Designing a nanobody against the molybdopterin synthase sulfur carrier subunit

How can a binder cover exposed hydrophobic side chains while also satisfying the hydroxyls and backbone groups beside them? This site on the bacterial molybdopterin synthase sulfur carrier subunit poses that problem, because a polar group that loses its water needs a new hydrogen-bond partner. All structures and binding outcomes here are computational estimates, and none has been measured.

Target sequence: MKIKISVLGSTRTYTDEEEFFIELDHMSTVSDVVQKIVEIKPDLQKVMKYLSISVNNTLVARSHQVADNDEVALFSRPGGG

Starting nanobody: QVQLQESGGGLVQPGGSLRLSCSASGSILIIYFEGWYRQALGKQRELVANIDSNGGIVYIDSVKGRFTISRDNAKNMVYLQMNSLKPEDTAVYFCNALVAPADYGNIVQKYWGQGTQVTVSS

Folding the sequences together gives this model.
């Protein structure tokens, strides 16, 4: 399946591409998405635990199952949390 | 409905200063980040500065040391203090935000203001 990745806000300083695509097997989760992203864009590993993640504009947990053509966005978690 | 409104643009001489403000109105649960973009005549819109709700800040290289972004959380206001202005800073400046509106549950959305003109006369 093909997933679009968008890196937003100040998180963009940890990647050379703010938008890109990844390929995953069916039955993948957001956790699998994160693993693939870090493999391609290693500097994102430095901040990944501090990010919020949305799938198609909905905030999700790392266990959320992704579907073909989903858009996954990464941006900083709210402060104080 | 969330709305962003810019103010503070105008005409200034080189070396001068302006302070842009952006107010956010409507039912807002969370603001994740806010930023300023600018678009000069005949050019693509470009990032100027961004501030995340956790305090992370980004500037493009051409404004570092001259511009300062800041946020007043209580007022839902973001500011861009622009010092040592140059003719190449002339553009329409747009406020931008990623927010979770109160009426949409877990949804996040981007919003843009209408823009405010900054002109630095040479």
């Amino acid at each position: 399946m093909k997933i679009k990745i968008s890196v937003l806000g100040s998180t963009r300083t940890y990647t050379d591409e703010e938008e890109f695509f990844i390929e995953l097997d069916h039955m993948s989760t957001v956790s699998d998405v994160v693993q693939k992203i870090v493999e391609i864009k290693p500097d994102l590993q430095k901040v990944m635990k501090y990010l919020s993640i949305s799938v198609n504009n909905t905030l999700v947990a790392r266990s959320h199952q992704v579907a073909d053509n989903d858009e996954v966005a990464l941006f900083s978690r709210p402060g104080g949390g | 409905q969330v709305q962003l409104q810019e103010s503070g643009g105008g005409l200034v001489q080189p070396g001068g200063s302006l302070r842009l403000s952006c107010s956010a109105s409507g039912s807002i649960l969370i603001i994740y980040f806010e930023g300023w973009y600018r678009q000069a005549l005949g050019k693509q819109r470009e990032l100027v500065a961004n501030i995340d709700s956790n305090g992370g800040i980004v500037y493009i290289d051409s404004v570092k040391g001259r511009f300062t972004i800041s946020r007043d959380n209580a007022k839902n206001m973001v500011y861009l203090q622009m010092n040592s202005l140059k003719p190449e800073d002339t553009a329409v400046y747009f406020c931008n935000a990623l927010v979770a509106p109160a009426d949409y549950g877990n949804i996040v959305q981007k919003y843009w203001g209408q823009g405010t003109q900054v002109t630095v006369s040479s």

Numbering runs sequentially along each chain, without an antibody scheme, and residues belong to the binder unless marked as the target's. In the starting model, CDR1 lies against target Leu8, Gly9, Phe75 and Pro78. CDR2 hydrogen-bonds to target Ser10, Ser76 and Gly79, CDR3 pairs with the backbone of target Asn57 and Leu59, and the framework meets target Arg12. Each variant is made from the current lead, initially this design.

1. Problem: What follows from p.Asp52Asn and p.Asn54Gln in CDR2 with p.Lys110Phe in CDR3? Solution: The variant ranks far worse. In the lead, Asp52 hydrogen-bonds to target Ser10 and Ser76, Asn54 grazes target Ser76, Arg77 and Gly79, and Lys110 rests on target Leu8. The variant has no reliable bound structure. Losing a carboxylate suited to serine hydroxyls may matter, but no replacement is isolated.

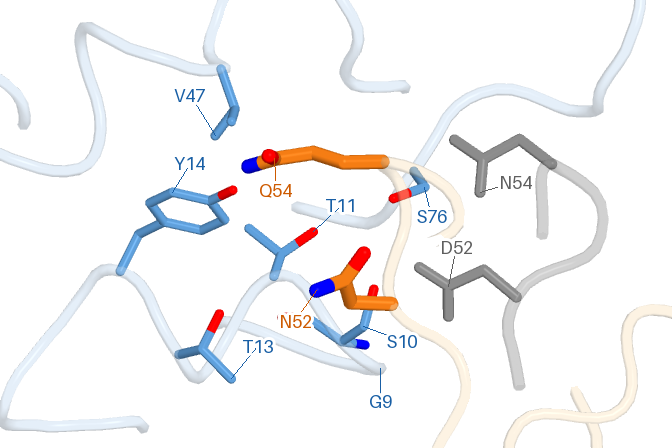
p.Asp52Asn and p.Asn54Gln overlaid on the lead's pose near target Ser10 and Ser76, with old side chains gray, new ones orange and target residues blue. Dashes in these pictures mark polar contacts in a single prediction; the text follows the consensus of the predictions, so the two can differ.

2. Problem: How do p.Ile30Thr in CDR1 and p.Asn106Leu in CDR3 fare? Solution: Binding is predicted to be much weaker. Ile30 normally covers target Pro78, while Asn106 pairs backbone to backbone with target Leu59. Smaller, polar threonine may suit the proline ring poorly, although the variant's placement is too uncertain to confirm this.

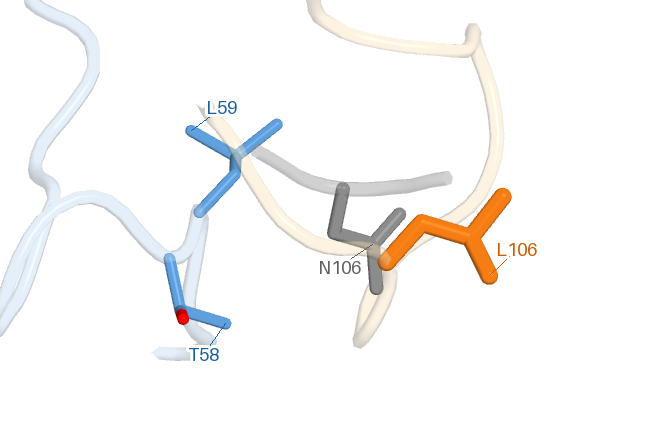
p.Asn106Leu beside target Thr58 and Leu59.

3. Problem: What happens with p.Asp52Asn and p.Ile57Val in CDR2 plus p.Val108Arg in CDR3? Solution: The set is predicted to be strongly deleterious. Besides altering Asp52 and its serine bonds, it shortens Ile57, which skims target Ser10, and removes Val108, which nestles among target Asn57, Leu59 and Phe75. No dependable pose emerges. A long, charged arginine plausibly fits that largely nonpolar spot badly, but Asn52 could also be responsible.

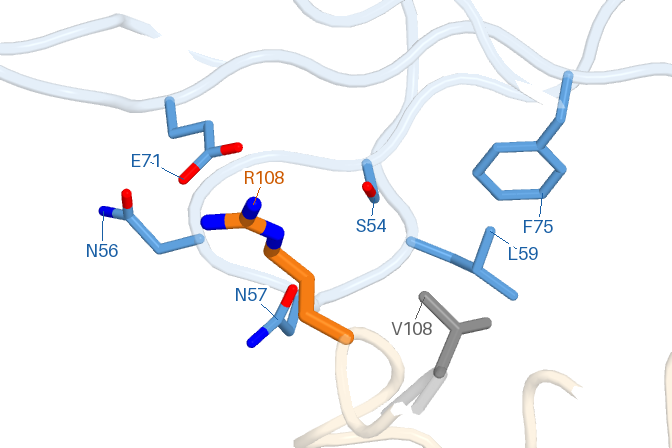
p.Val108Arg overlaid on the lead's pose near target Asn57, Leu59 and Phe75.

4. Problem: Where do p.Ala102Pro, p.Gly105Pro and p.Asn106Leu, all in CDR3, place the design? Solution: It ranks higher and becomes the current lead. Leu106 keeps the backbone bond to target Leu59 and adds packing against it. Pro105 newly brushes the same residue, while position 102 still has no lasting contact. The prolines may stiffen the loop in a useful shape, though the credit cannot be divided. Tolerance of Leu106 here casts suspicion on Thr30 in variant 2.

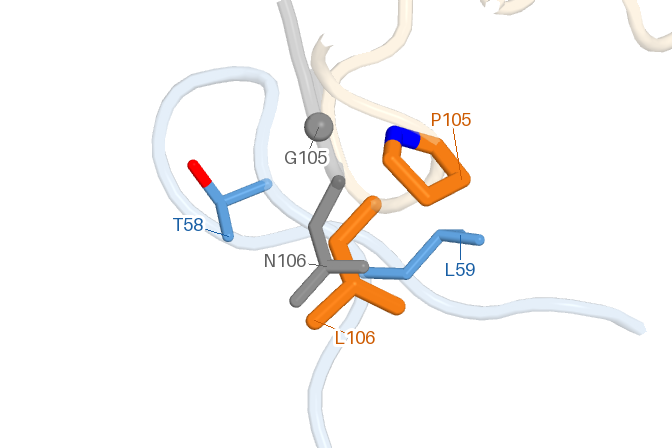
p.Asn106Leu and p.Gly105Pro beside target Thr58 and Leu59.

5. Problem: What is the effect of p.Tyr32Phe, p.Ile57Leu and p.Ile107Val, one in each CDR? Solution: The variant ranks far lower. In the lead, Tyr32 lies against target Phe75 and Pro78, Ile57 skims target Ser10, and Ile107 meets target Thr58. These replacements are chemically mild, yet the variant cannot be placed with confidence, and the old contacts do not reveal why.

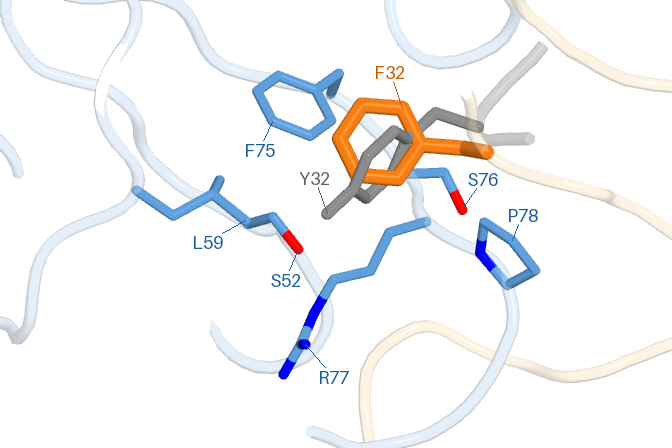
p.Tyr32Phe near target Phe75 and Pro78.

6. Problem: How does the design respond to p.Leu106Gln and p.Val108Ala in CDR3? Solution: It is predicted to bind much more weakly. Both original side chains touch target Leu59, and Val108 also reaches target Asn57 and Phe75. Their backbone bonds could survive in principle, so reduced nonpolar cover is a reasonable inference, though there is no trustworthy pose to check.

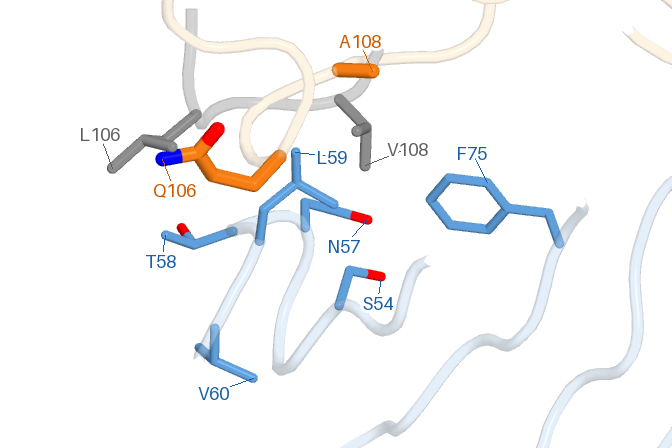
p.Leu106Gln and p.Val108Ala overlaid on the lead's pose near target Asn57, Leu59 and Phe75.

7. Problem: What comes of p.Phe33Asn in CDR1, p.Gly56Tyr in CDR2 and p.Leu98Phe in CDR3? Solution: Together they rank far worse. The lead sets Phe33 against target Leu8 and Gly9 and Leu98 against target Phe75, while the Gly56 backbone bonds to target Ser10. The variant's binding mode is unresolved. Removing one aromatic ring may leave a gap, and adding rings elsewhere may crowd the interface.

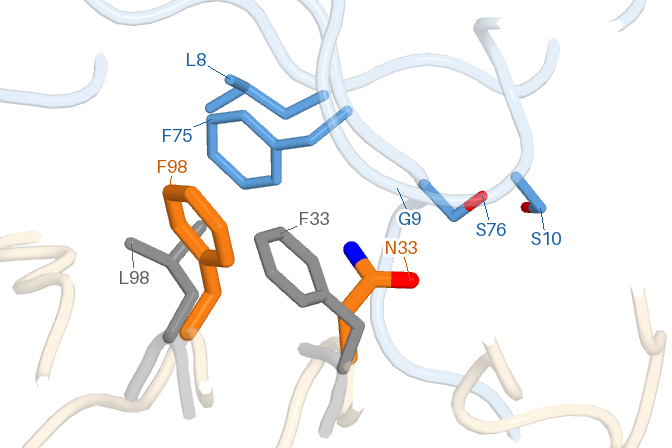
p.Phe33Asn and p.Leu98Phe near target Leu8, Gly9 and Phe75.

8. Problem: How do p.Asn54Lys in CDR2 and p.Leu106Arg in CDR3 compare with the current lead? Solution: The variant ranks lower. Lys54 presses on target Gly79, which asparagine only grazed. Arg106 retains the backbone bond to target Leu59 but gives up leucine's packing. Elsewhere, Asp52 loses its bond to the backbone of target Ser10. On this evidence, either replacement could be at fault.

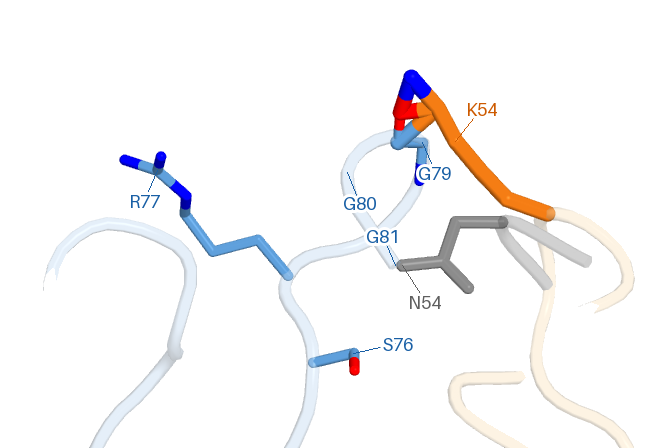
p.Asn54Lys near target Ser76, Arg77 and Gly79.

9. Problem: What does p.Leu106Arg do alone? Solution: This variant is predicted to bind more tightly and becomes the current lead. The backbone bond to target Leu59 persists while the packing disappears, so the contacts do not explain the gain. The comparison does identify Lys54 as the liability in variant 8, perhaps because it disturbs the bonding of nearby Asp52.

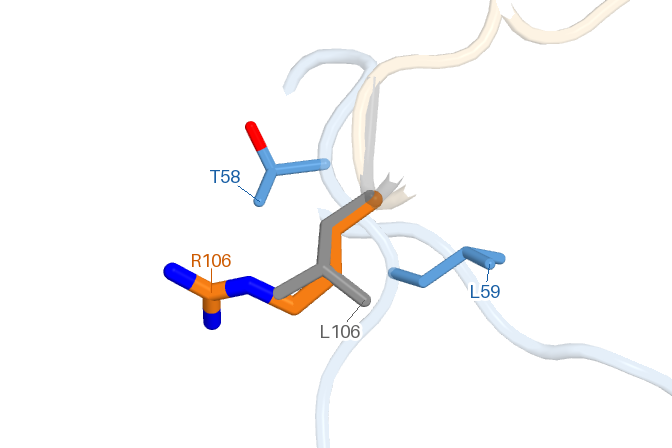
p.Leu106Arg beside target Thr58 and Leu59.

10. Problem: What follows from p.Asn50His and p.Ser53Pro in CDR2? Solution: The pair is predicted to be strongly deleterious. Asn50 sits against target Gly9 and bonds to target Ser10, while Ser53 bonds to the backbone of target Gly79. Histidine may be too bulky, and proline removes a hydroxyl while constraining the loop. Without a credible new pose, both explanations stay open.

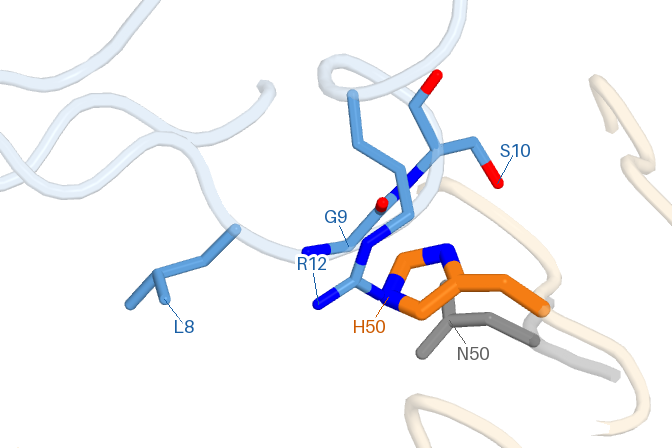
p.Asn50His overlaid on the lead's pose near target Gly9, Ser10 and Arg12.

11. Problem: How does p.Gly56Asp in CDR2 fare? Solution: It ranks worse. The backbone bond from position 56 to target Ser10 gives way to a glancing contact. Asn54 gains bonds to the backbone of target Arg77 and Gly79, but Ser53 loses its bond to the latter and Val58 leaves target Thr13. Aspartate seems to shift the loop, possibly because its charge sits uneasily near Asp52. New hydrogen bonds need not mean a net gain.

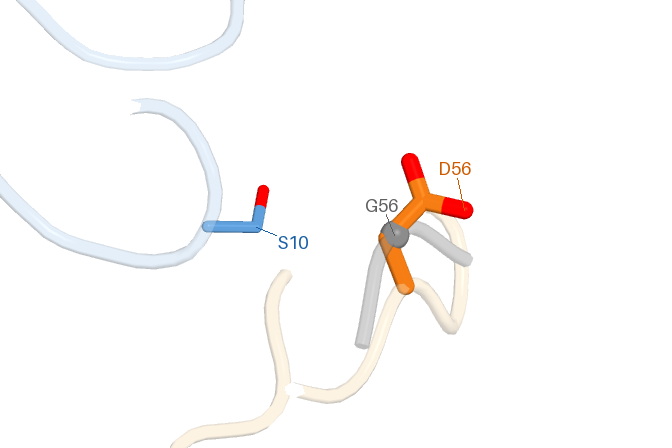
p.Gly56Asp beside target Ser10.

12. Problem: What results from p.Ile30Val in CDR1, p.Ser53Ala in CDR2 and p.Arg106Tyr in CDR3? Solution: Much weaker binding is predicted. The shorter Val30 hardly reaches target Pro78, and Ala53 loses the bond to target Gly79. Tyr106 preserves the backbone pairing with target Leu59. A looser hold on the target's C-terminal loop is a plausible cause, though removing arginine may contribute.

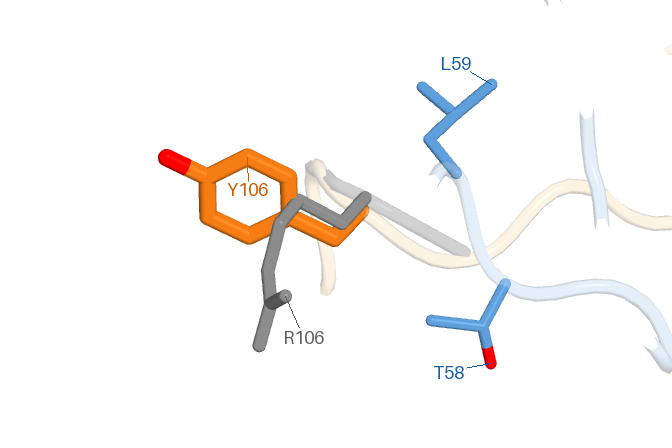
p.Arg106Tyr beside target Thr58 and Leu59.

13. Problem: Where do p.Tyr32Phe in CDR1 and p.Arg106Asn in CDR3 leave the design? Solution: It ranks far lower. Phe32 still covers target Phe75 and Pro78, Asn106 still pairs with target Leu59, and only the contact of Val58 with target Thr13 is lost. That scarcely explains so large a drop. Phe32 also appears in variant 5, which suggests that the tyrosine hydroxyl matters, but neither variant isolates it.

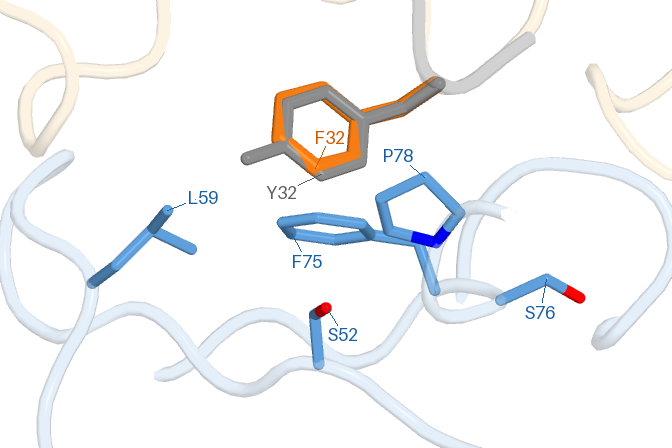
p.Tyr32Phe near target Ser52, Phe75 and Pro78.

14. Problem: What is the effect of p.Gln109Asn in CDR3? Solution: It is predicted to be neutral, and the current lead stays. Neither amide makes lasting contact with the target, so shortening the side chain probably changes little at the interface.

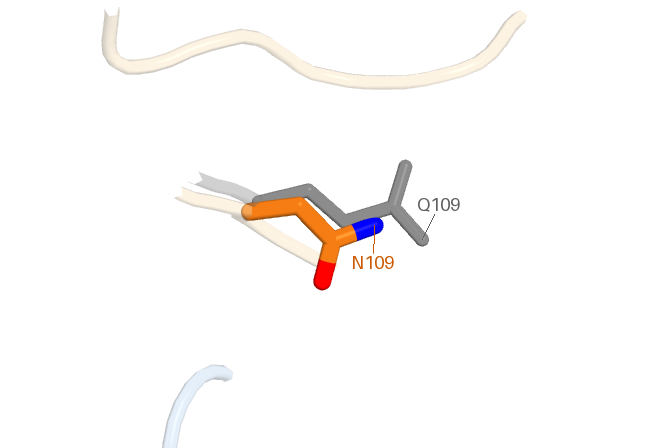
p.Gln109Asn, with no target residue near enough to draw.

15. Problem: How do p.Glu34Met in CDR1 and p.Gly56Ala in CDR2 fare? Solution: The variant ranks better and becomes the current lead. Unlike aspartate, Ala56 keeps the backbone bond to target Ser10. Asn50 gains a backbone bond to that serine, while Val58 leaves target Thr13. Position 34 has no persistent target contact before or after. A small methyl group may settle CDR2, or removing glutamate's charge may help indirectly, and the two effects cannot be separated.

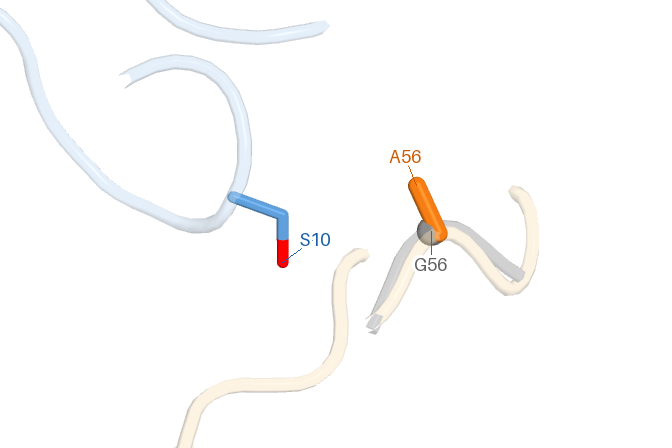
p.Gly56Ala beside target Ser10.

16. Problem: What happens with p.Leu98Val and p.Val108Gly in CDR3? Solution: The variant is predicted to bind far more weakly. Both original residues lean on target Phe75, and Val108 also contacts target Asn57 and Leu59. No convincing complex is obtained. Trimming both side chains probably uncovers this hydrophobic patch, and glycine may also loosen the backbone pairing with target Asn57.

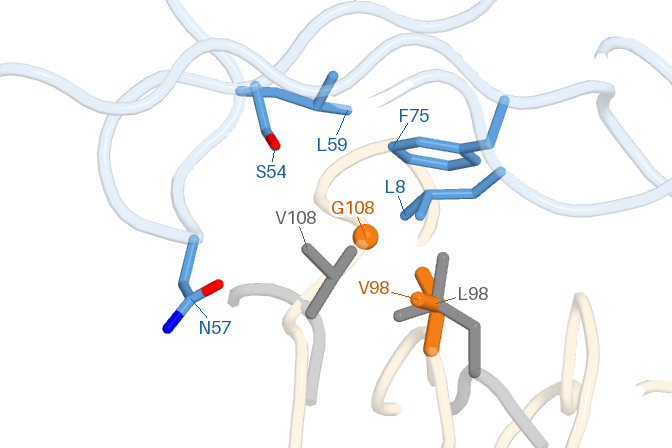
p.Val108Gly and p.Leu98Val near target Asn57, Leu59 and Phe75.

The best design overall is variant 15, which carries p.Glu34Met, p.Gly56Ala, p.Ala102Pro, p.Gly105Pro and p.Asn106Arg. It ranks far higher than the start, and its interface is predicted with confidence.

Final nanobody: QVQLQESGGGLVQPGGSLRLSCSASGSILIIYFMGWYRQALGKQRELVANIDSNGAIVYIDSVKGRFTISRDNAKNMVYLQMNSLKPEDTAVYFCNALVAPPDYPRIVQKYWGQGTQVTVSS

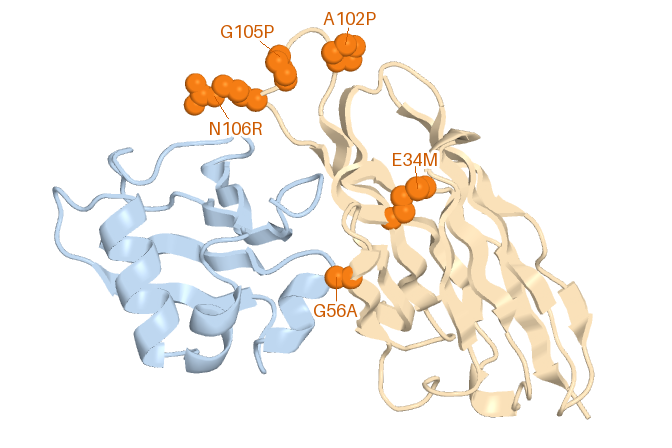
The whole final complex, with the target pale blue, the binder pale orange and side chains that differ from the start as orange spheres.

The predictions favor a binder that keeps the target's nonpolar surface covered. Aliphatic Leu98 and Val108 meet target Phe75, Ile30 and aromatic Tyr32 meet target Pro78, and Phe33 and the long Lys110 side chain meet target Leu8. Around target Ser10, they favor compact hydrogen-bonding residues, Asn50 and Asp52, with alanine or glycine at 56 and Val58 alongside. CDR3 should keep its backbone pairing with target Asn57 and Leu59, with Ile107 against target Thr58 and arginine preferred to leucine at 106. Prolines at 102 and 105 and Met34 accompany gains without being tested alone. Framework Tyr37 and Leu47 hold target Arg12, but are never varied.

The clearest replacements to avoid are lysine at 54 and aspartate at 56. The predictions also disfavor variants that shrink or charge Val108, resize Leu98, neutralize Asp52, shorten Ile30, replace Ser53, or remove the Phe33 ring or the Tyr32 hydroxyl, although each of those warnings rests on replacements made in combination.